# Mutations in a nanobody against Campylobacter dihydroneopterin aldolase

The nanobody considered here covers a largely helical surface of dihydroneopterin aldolase from Campylobacter, where aliphatic and aromatic side chains lie among charged and polar ones. Every structure and outcome described comes from computation rather than measurement.

Target sequence: MQEFKLKIKDLEFETIIGILDFEREKKQRIVLNAEFLYEFSEEILDYRLLREFLLQAFDKNFDTLENALVYFQEHIPKNFKNITYFHIELSKTQIFKDCLVSVSLEYKR

Starting nanobody sequence: QLQLVESGGGLVQAGGSMRLSCAASRNIAGFKVGWHRQAPGKQRELVAKILLDLETYADSVKGRFTISRDNTKNTVYLQMNSLKVEDTAVYYCAAYDFDTGRLYWGQGTQVTVSS

Computed backbone of the complex, before any changes:
Amino acid sequence: MQEFKLKIKDLEFETIIGILDFEREKKQRIVLNAEFLYEFSEEILDYRLLREFLLQAFDKNFDTLENALVYFQEHIPKNFKNITYFHIELSKTQIFKDCLVSVSLEYKR
Amino acid sequence: QLQLVESGGGLVQAGGSMRLSCAASRNIAGFKVGWHRQAPGKQRELVAKILLDLETYADSVKGRFTISRDNTKNTVYLQMNSLKVEDTAVYYCAAYDFDTGRLYWGQGTQVTVSS
Repeated sequence: MQEFKLKIKDLEFETIIGILDFEREKKQRIVLNAEFLYEFSEEILDYRLLREFLLQAFDKNFDTLENALVYFQEHIPKNFKNITYFHIELSKTQIFKDCLVSVSLEYKR
Repeated sequence: QLQLVESGGGLVQAGGSMRLSCAASRNIAGFKVGWHRQAPGKQRELVAKILLDLETYADSVKGRFTISRDNTKNTVYLQMNSLKVEDTAVYYCAAYDFDTGRLYWGQGTQVTVSS
């Protein structure tokens, strides 16, 4: 069975995330980069649904980037059964003037 | 075409519970589905939405309302607990179809919470 890679690059949004006082009070810009391996058969991977799922999950206002990634590790395989692997990277773009801070998680079925 | 029909509304005392149903005329498992409400003289507002297993709630109802779906019955539910007078509104079911970009609305069901 053929396996394909879907990439979601530079998905930008604003959310409450982080443990610092100002992070809990004001939305900050996050950039999500992901890749997914999936088995191509009769069932397709609907990237419109996947993108919307990723975005709307942040309405939960996760405490940390790690908490968000753990949520995706648990829930993406439940909702998208043909995904066999993913890597998701979340970047805070506004926490420092001179660097980006990113955390990532890898899932393998 | 998709038709949405709400049911389960009515009169309830404050502190009580009520369950709304939204029956769809066809399969909506891949749709984003939500409940909105409109109180007299106010704009329609989102109450809850569900996408796959992801549930999202307005702050005003969080902890009191639960959205759920039964894809085998093409039905979406809103369980409303600890109802308050300010929950009085017409409740509308909405479904967004990612394939066509269309947003469908039901006709609404009245919920009245008396003190």

Numbering is sequential along each chain and follows no antibody convention. In the starting model, the binder's CDR2 loop lays Leu51, Leu52 and Leu54 around target Phe53, with polar contacts from binder Lys49 and Asp53 alongside. CDR1 reaches target Glu52, and CDR3 meets target Arg48, Leu49 and Glu52. Each step mutates the working design, meaning the best binder predicted up to that point, and is compared with it.

## Step 1: Thr100 to Asp

The Thr100 to Asp variant is predicted to bind more strongly than the working design. Neither residue at this CDR3 position keeps a lasting contact with the target, so the effect is probably indirect. Elsewhere, binder Lys32 now rests against target Glu52, and binder Phe98 against target Arg48. Asp100 is carried forward.

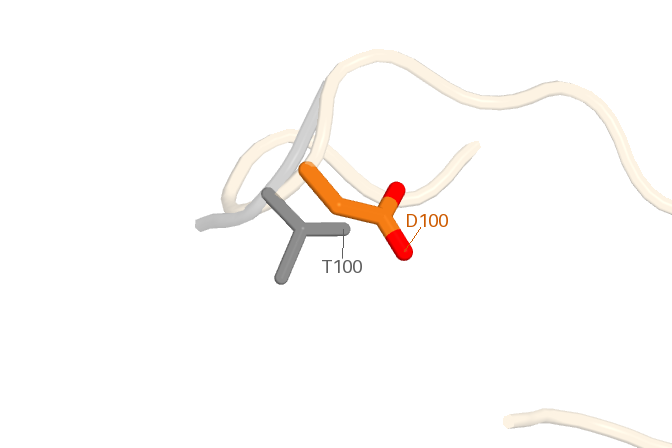
Thr100 to Asp, with the old side chain gray and the new one orange; target residues, blue in close-ups, are too distant to appear here. These views use one predicted model apiece and draw its polar contacts as dashes; the text follows the consensus of the predictions, so the two can differ.

## Step 2: Leu54 to Phe

Under Leu54 to Phe, predicted affinity moves sharply downward. This CDR2 leucine nestles among target Phe53, Gln56, Ala57 and Lys60, whereas the variant cannot be placed reliably on the target. The space may be too tight for a rigid ring. Leu54 stays.

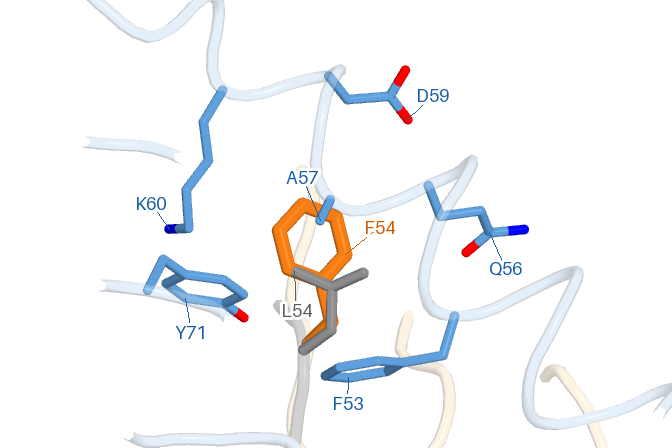
Leu54 to Phe, with target Phe53, Gln56, Ala57, Asp59, Lys60 and Tyr71.

## Step 3: Leu52 to Tyr and Phe98 to Leu

For Leu52 to Tyr with Phe98 to Leu, the computed verdict on binding is unfavorable. In CDR2, Tyr52 keeps the leucine's contacts with target Leu49, Phe53, Asn79 and Phe80. In CDR3, Leu98 still meets target Arg48 and Glu52 and adds target Leu49, which binder Leu51 loses. These modest shifts do not clearly explain the decline or assign it to either mutation. Neither is kept.

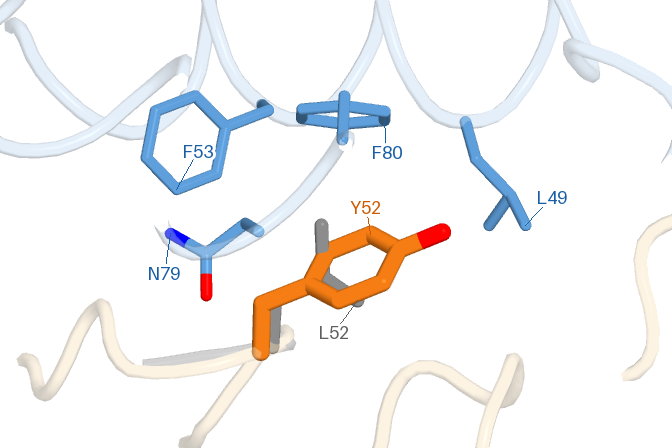
Leu52 to Tyr, with target Leu49, Phe53, Asn79 and Phe80.

## Step 4: Asp53 to Pro

With the working design as the baseline, Asp53 to Pro greatly lowers modelled affinity. This CDR2 aspartate hydrogen-bonds to target His75 and Asn79, and its backbone also bonds to the latter. The variant has no dependable bound arrangement. Proline removes both the carboxylate and the backbone amide hydrogen while constraining the loop, any of which could matter. Asp53 stays.

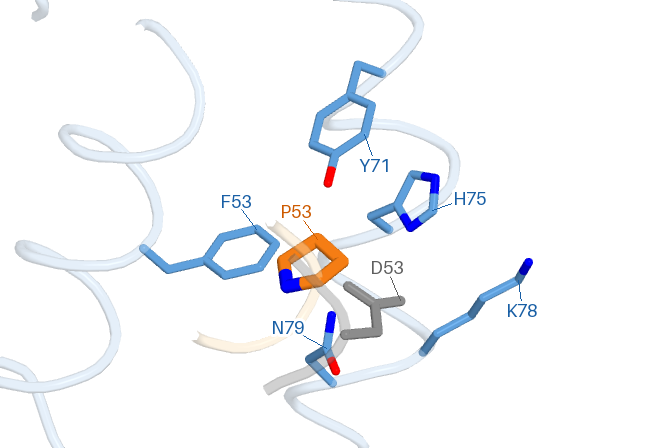
Asp53 to Pro, laid onto the earlier design's pose, with target Phe53, Tyr71, His75, Lys78 and Asn79.

## Step 5: Thr56 to Gln and Phe98 to Asn

With Thr56 to Gln and Phe98 to Asn in the binder, predicted binding worsens. In CDR2, Thr56 rests against target Asp59, which the glutamine only grazes. Binder Phe98 lies against target Arg48 and Glu52 and makes a backbone hydrogen bond to the arginine, while Asn98 merely brushes that residue.

Binder Lys32, Leu51 and Asp53 also lose packing against target Glu52, Phe53 and Asn79, respectively. The interface appears to loosen broadly, and both mutations are set aside.

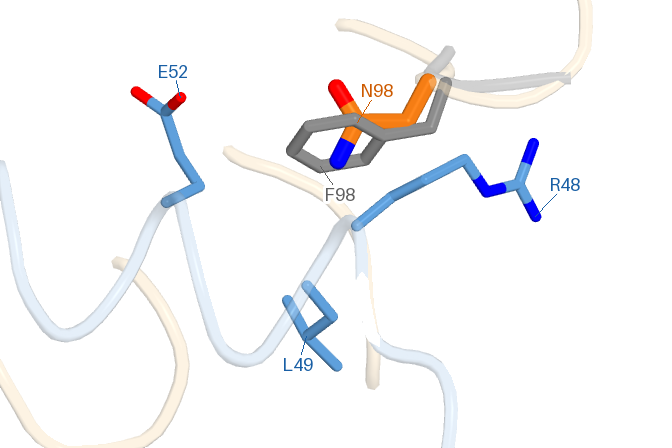
Phe98 to Asn, with target Arg48, Leu49 and Glu52.

## Step 6: Phe98 to Glu

The Phe98 to Glu variant is predicted to be a weaker binder than the working design. The ring's contacts with target Arg48 and Glu52 disappear along with the backbone hydrogen bond, and the new carboxylate sits near that of target Glu52. Lost packing and charge repulsion probably both contribute. Phe98 stays.

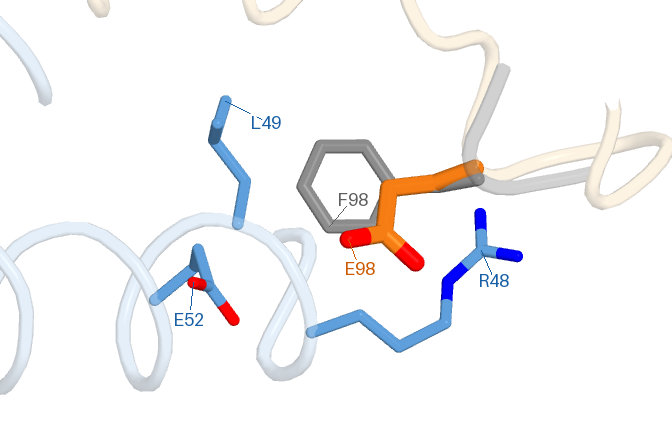
Phe98 to Glu, with target Arg48, Leu49 and Glu52.

## Step 7: Thr56 to Val

Under Thr56 to Val, computed affinity moves upward. Valine has the branched shape of threonine, with a methyl in place of the hydroxyl, and it still rests against target Asp59. Binder Lys49 gains a hydrogen bond to target Gln56 and close contact with target Asp59. The benefit may therefore depend on how neighboring residues settle in this particular design. Val56 is carried forward.

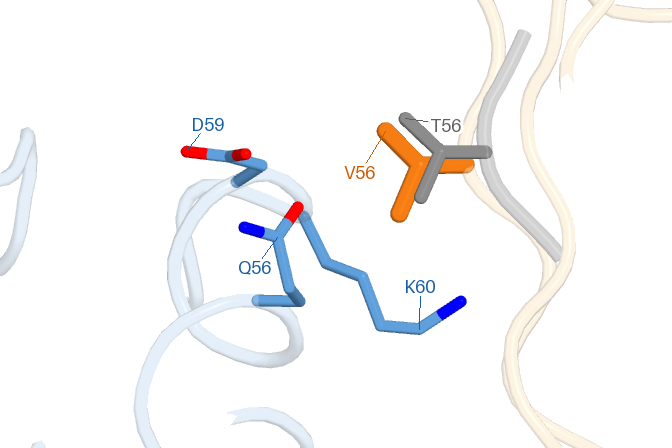
Thr56 to Val, with target Gln56, Asp59 and Lys60.

## Step 8: Gly30 to Leu and Lys32 to Asn

For Gly30 to Leu with Lys32 to Asn, both in CDR1, the predicted verdict on binding is favorable. Leu30, like the glycine, only skims target Leu49. Binder position 32 exchanges a salt bridge with target Glu52 for a hydrogen bond to target Gln56. Meanwhile, binder Lys49 loses its hydrogen bond to that glutamine, and binder Asp53 its backbone bond to target Asn79. These exchanges do not readily explain the gain, and neither mutation can be credited alone. Both enter the working design.

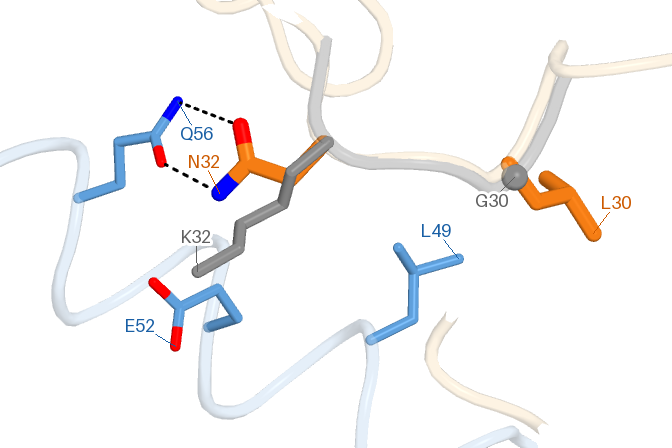
Lys32 to Asn and Gly30 to Leu, with target Leu49, Glu52 and Gln56.

## Step 9: Leu54 to Phe

Against the current working design, Leu54 to Phe greatly lowers predicted affinity. The leucine now touches target Tyr71 as well as Phe53, Gln56, Ala57 and Lys60, and the variant again lacks a trustworthy placement. The same result in two backgrounds supports the inference that this site suits leucine's size and shape. Leu54 stays.

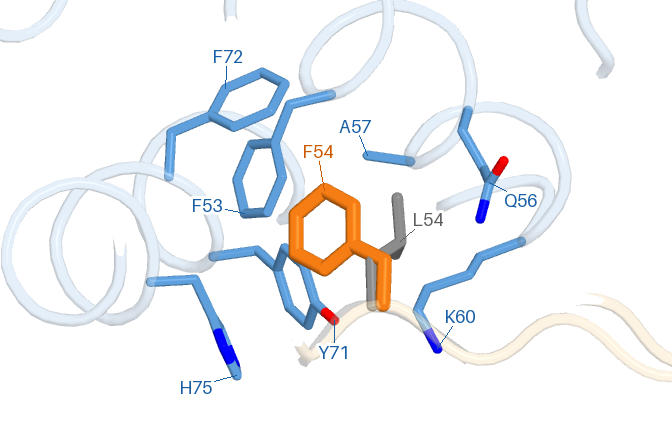
Leu54 to Phe, with target Phe53, Gln56, Ala57, Lys60, Tyr71, Phe72 and His75.

## Step 10: Asp99 to Glu

With Asp99 to Glu in the binder, modelled binding holds about steady. Either acid at this CDR3 position forms a salt bridge with target Arg48, which plausibly explains the similarity. The longer glutamate also approaches the negative charge of target Asp46, without an evident net cost. The working design keeps Asp99.

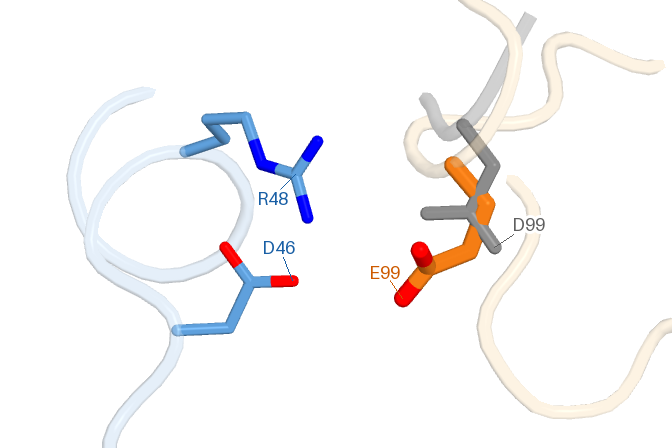
Asp99 to Glu, with target Asp46 and Arg48.

## Step 11: Glu55 to Ala

The Glu55 to Ala variant is scarcely different from the working design in predicted binding. In CDR2, Glu55 makes a backbone hydrogen bond to target Lys60, which alanine hardly reaches. Binder Val56 gains contact with target Gln56, while binder Asp53 loses its packing against target His75. The glutamate side chain seems to contribute little, but it is retained.

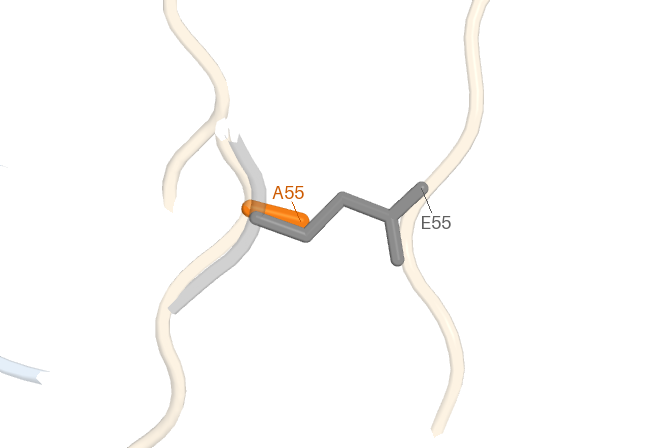
Glu55 to Ala, with no target residue near enough to be drawn.

## Step 12: Leu30 to Asn and Val56 to Thr

Under Leu30 to Asn and Val56 to Thr, expected affinity hardly moves. Asn30 meets target Leu49 more fully than the leucine does, and Thr56 preserves contact with target Asp59. Binder Lys49 trades its salt bridge with that aspartate for a hydrogen bond to target Gln56, which binder Leu51 now also touches. The gains and losses may offset each other, and neither mutation is adopted.

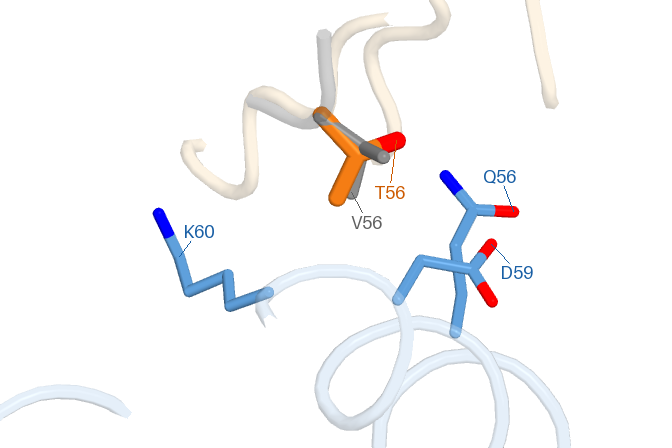
Val56 to Thr, with target Gln56, Asp59 and Lys60.

## Step 13: Leu52 to Trp

For Leu52 to Trp, the computed verdict on binding is strongly unfavorable. Leucine spans target Leu49, Phe53, Asn79 and Phe80, but tryptophan keeps only Asn79 and Phe80. Binder Leu51 also parts from target Leu49. The bulky indole probably cannot settle into this hydrophobic patch, so a larger side chain covers less of it. Leu52 stays.

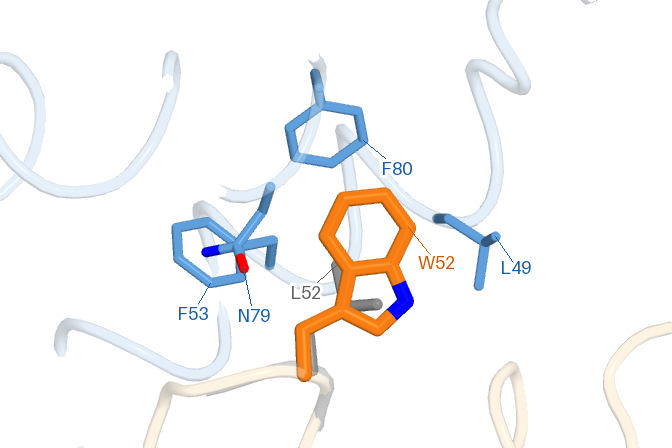
Leu52 to Trp, with target Leu49, Phe53, Asn79 and Phe80.

## Step 14: Leu51 to Asn and Phe98 to Leu

Relative to the working design, Leu51 to Asn with Phe98 to Leu greatly lowers predicted affinity. Leu51 lies against target Leu49, Glu52 and Phe53, whereas asparagine makes only glancing contact with target Glu52, Phe53 and Gln56. Leu98 keeps the ring's packing partners but loses the backbone hydrogen bond to target Arg48.

Target Leu49 also loses contact with binder Leu52 while gaining it with binder Leu30, and hydrogen bonds rearrange around binder Asn32 and Lys49. Poorer hydrophobic coverage by CDR2 is a plausible cause, although neither mutation is isolated. Both are set aside.

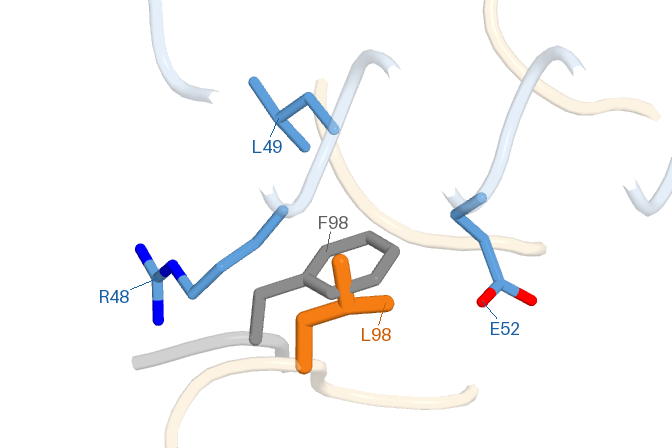
Phe98 to Leu, with target Arg48, Leu49 and Glu52.

## Step 15: Val56 to Thr

With Val56 to Thr alone, predicted binding stays about level. Threonine maintains contact with target Asp59 and adds target Gln56. Binder Lys49 again exchanges its salt bridge for a hydrogen bond to target Gln56, and binder Asp99 draws near the like charge of target Asp46. Valine's advantage in step 7 thus appears to depend on the surrounding sequence. Val56 is retained.

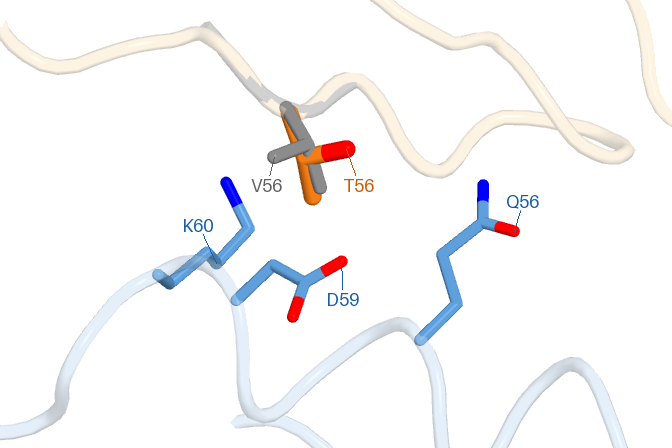
Val56 to Thr, with target Gln56, Asp59 and Lys60.

## Step 16: Asp53 to Asn and Phe98 to Tyr

The variant carrying Asp53 to Asn and Phe98 to Tyr is predicted to bind far more weakly than the working design. Asn53 hydrogen-bonds to target Asn79 but no longer engages target His75. Tyr98 keeps the backbone bond to target Arg48 and contact with target Leu49 and Glu52, yet stops lying against the arginine. The histidine may prefer a charged partner, though the tyrosine could share responsibility. Neither mutation is kept.

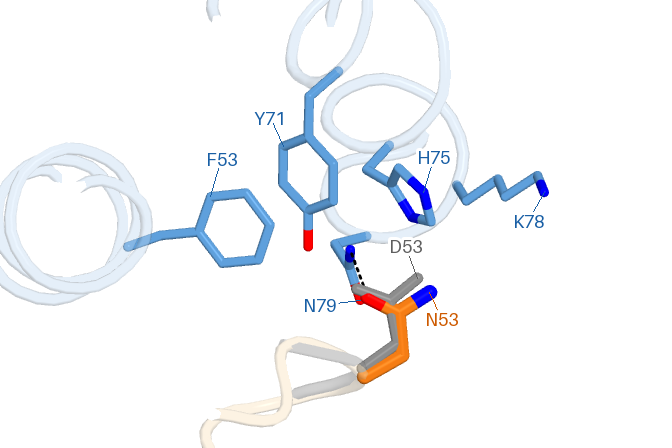
Asp53 to Asn, with target Phe53, Tyr71, His75, Lys78 and Asn79.

## Step 17: Asn32 to Leu

Under Asn32 to Leu, modelled affinity is essentially unmoved. Leucine rests against target Gln56 instead of hydrogen-bonding to it, and binder Lys49 supplies such a bond, perhaps compensating. Binder Leu51 shifts from target Leu49 to Gln56, while a backbone bond to the target is gained at binder Asp53 and lost at binder Phe98. Asn32 stays.

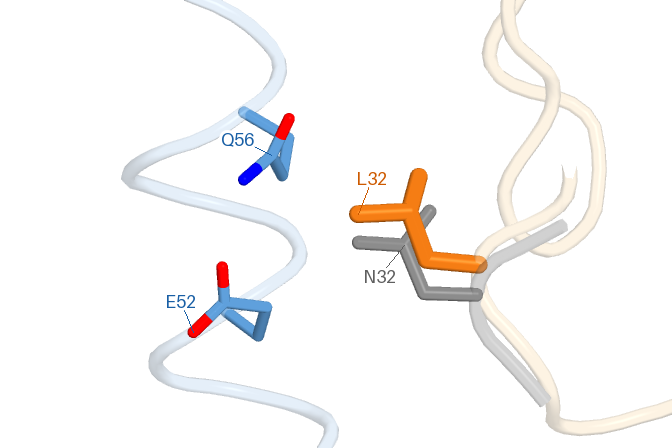
Asn32 to Leu, with target Glu52 and Gln56.

## Step 18: Asn32 to Asp and Asp53 to Arg

For Asn32 to Asp with Asp53 to Arg, the predicted verdict on binding is strongly unfavorable. The original residues hydrogen-bond to target Gln56 and to target His75 and Asn79, respectively, but the variant's placement is too uncertain to assign contacts. An acid near target Glu52 could be repelled, and a long, positive arginine may fit poorly beside target His75. Both mutations are set aside.

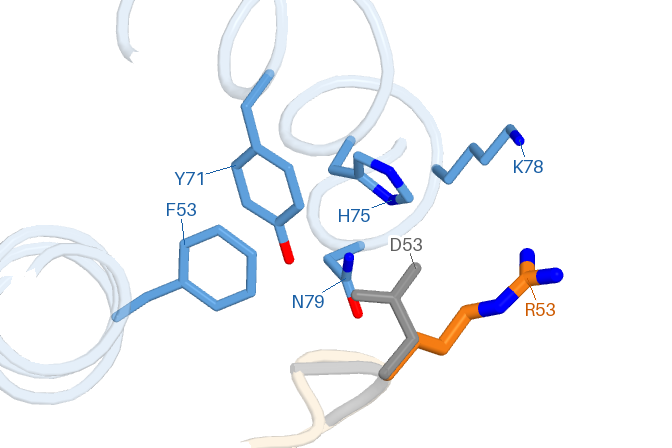
Asp53 to Arg, with target Phe53, Tyr71, His75, Lys78 and Asn79.

## The design with Gly30 to Leu, Lys32 to Asn, Thr56 to Val and Thr100 to Asp

The best design in the series is the working design reached at step 8. It is predicted to bind far better than the starting nanobody, and its interface is modelled with confidence.

Final nanobody sequence: QLQLVESGGGLVQAGGSMRLSCAASRNIALFNVGWHRQAPGKQRELVAKILLDLEVYADSVKGRFTISRDNTKNTVYLQMNSLKVEDTAVYYCAAYDFDDGRLYWGQGTQVTVSS

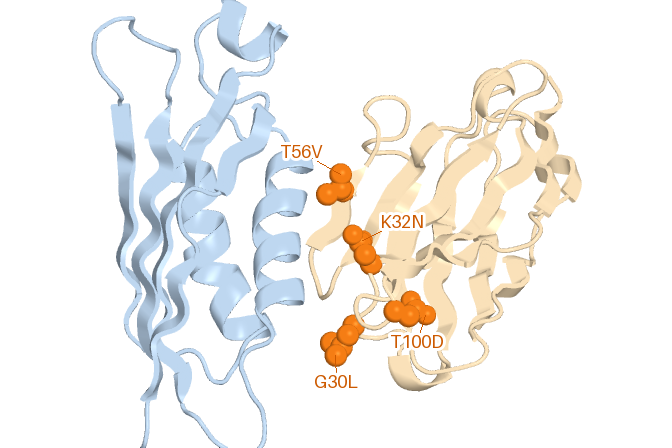
The whole final complex, with the target pale blue, the binder pale orange and side chains that differ from the start as orange spheres.

## What the predictions favor

The predictions favor an interface carried by CDR2, with leucines at binder positions 51, 52 and 54 around target Phe53 and an aspartate at binder position 53 bonding to target His75 and Asn79. In CDR3, they favor phenylalanine at position 98, against target Arg48, Leu49 and Glu52, and accept either acid at position 99 to pair with the arginine. The case for binder Leu51 rests on its contacts and a paired mutation.

The periphery is more permissive. Binder Asp100 is favored without a direct contact, and Leu30 and Asn32 are favored as a pair, although leucine serves about as well at position 32. Position 55 tolerates alanine, and position 56 suits a small branched residue, with valine ahead of threonine in only one background.

The changes to avoid, according to the predictions, are aromatic rings at binder positions 52 and 54, proline at 53 and glutamate at 98. Asparagine at 51, asparagine or arginine at 53, and leucine, asparagine or tyrosine at 98 are also suspect, although these, like tyrosine at 52, appear only in paired mutations. Overall, the models favor close-fitting aliphatic side chains on the target's hydrophobic patch, flanked by acids that meet its histidine and arginine.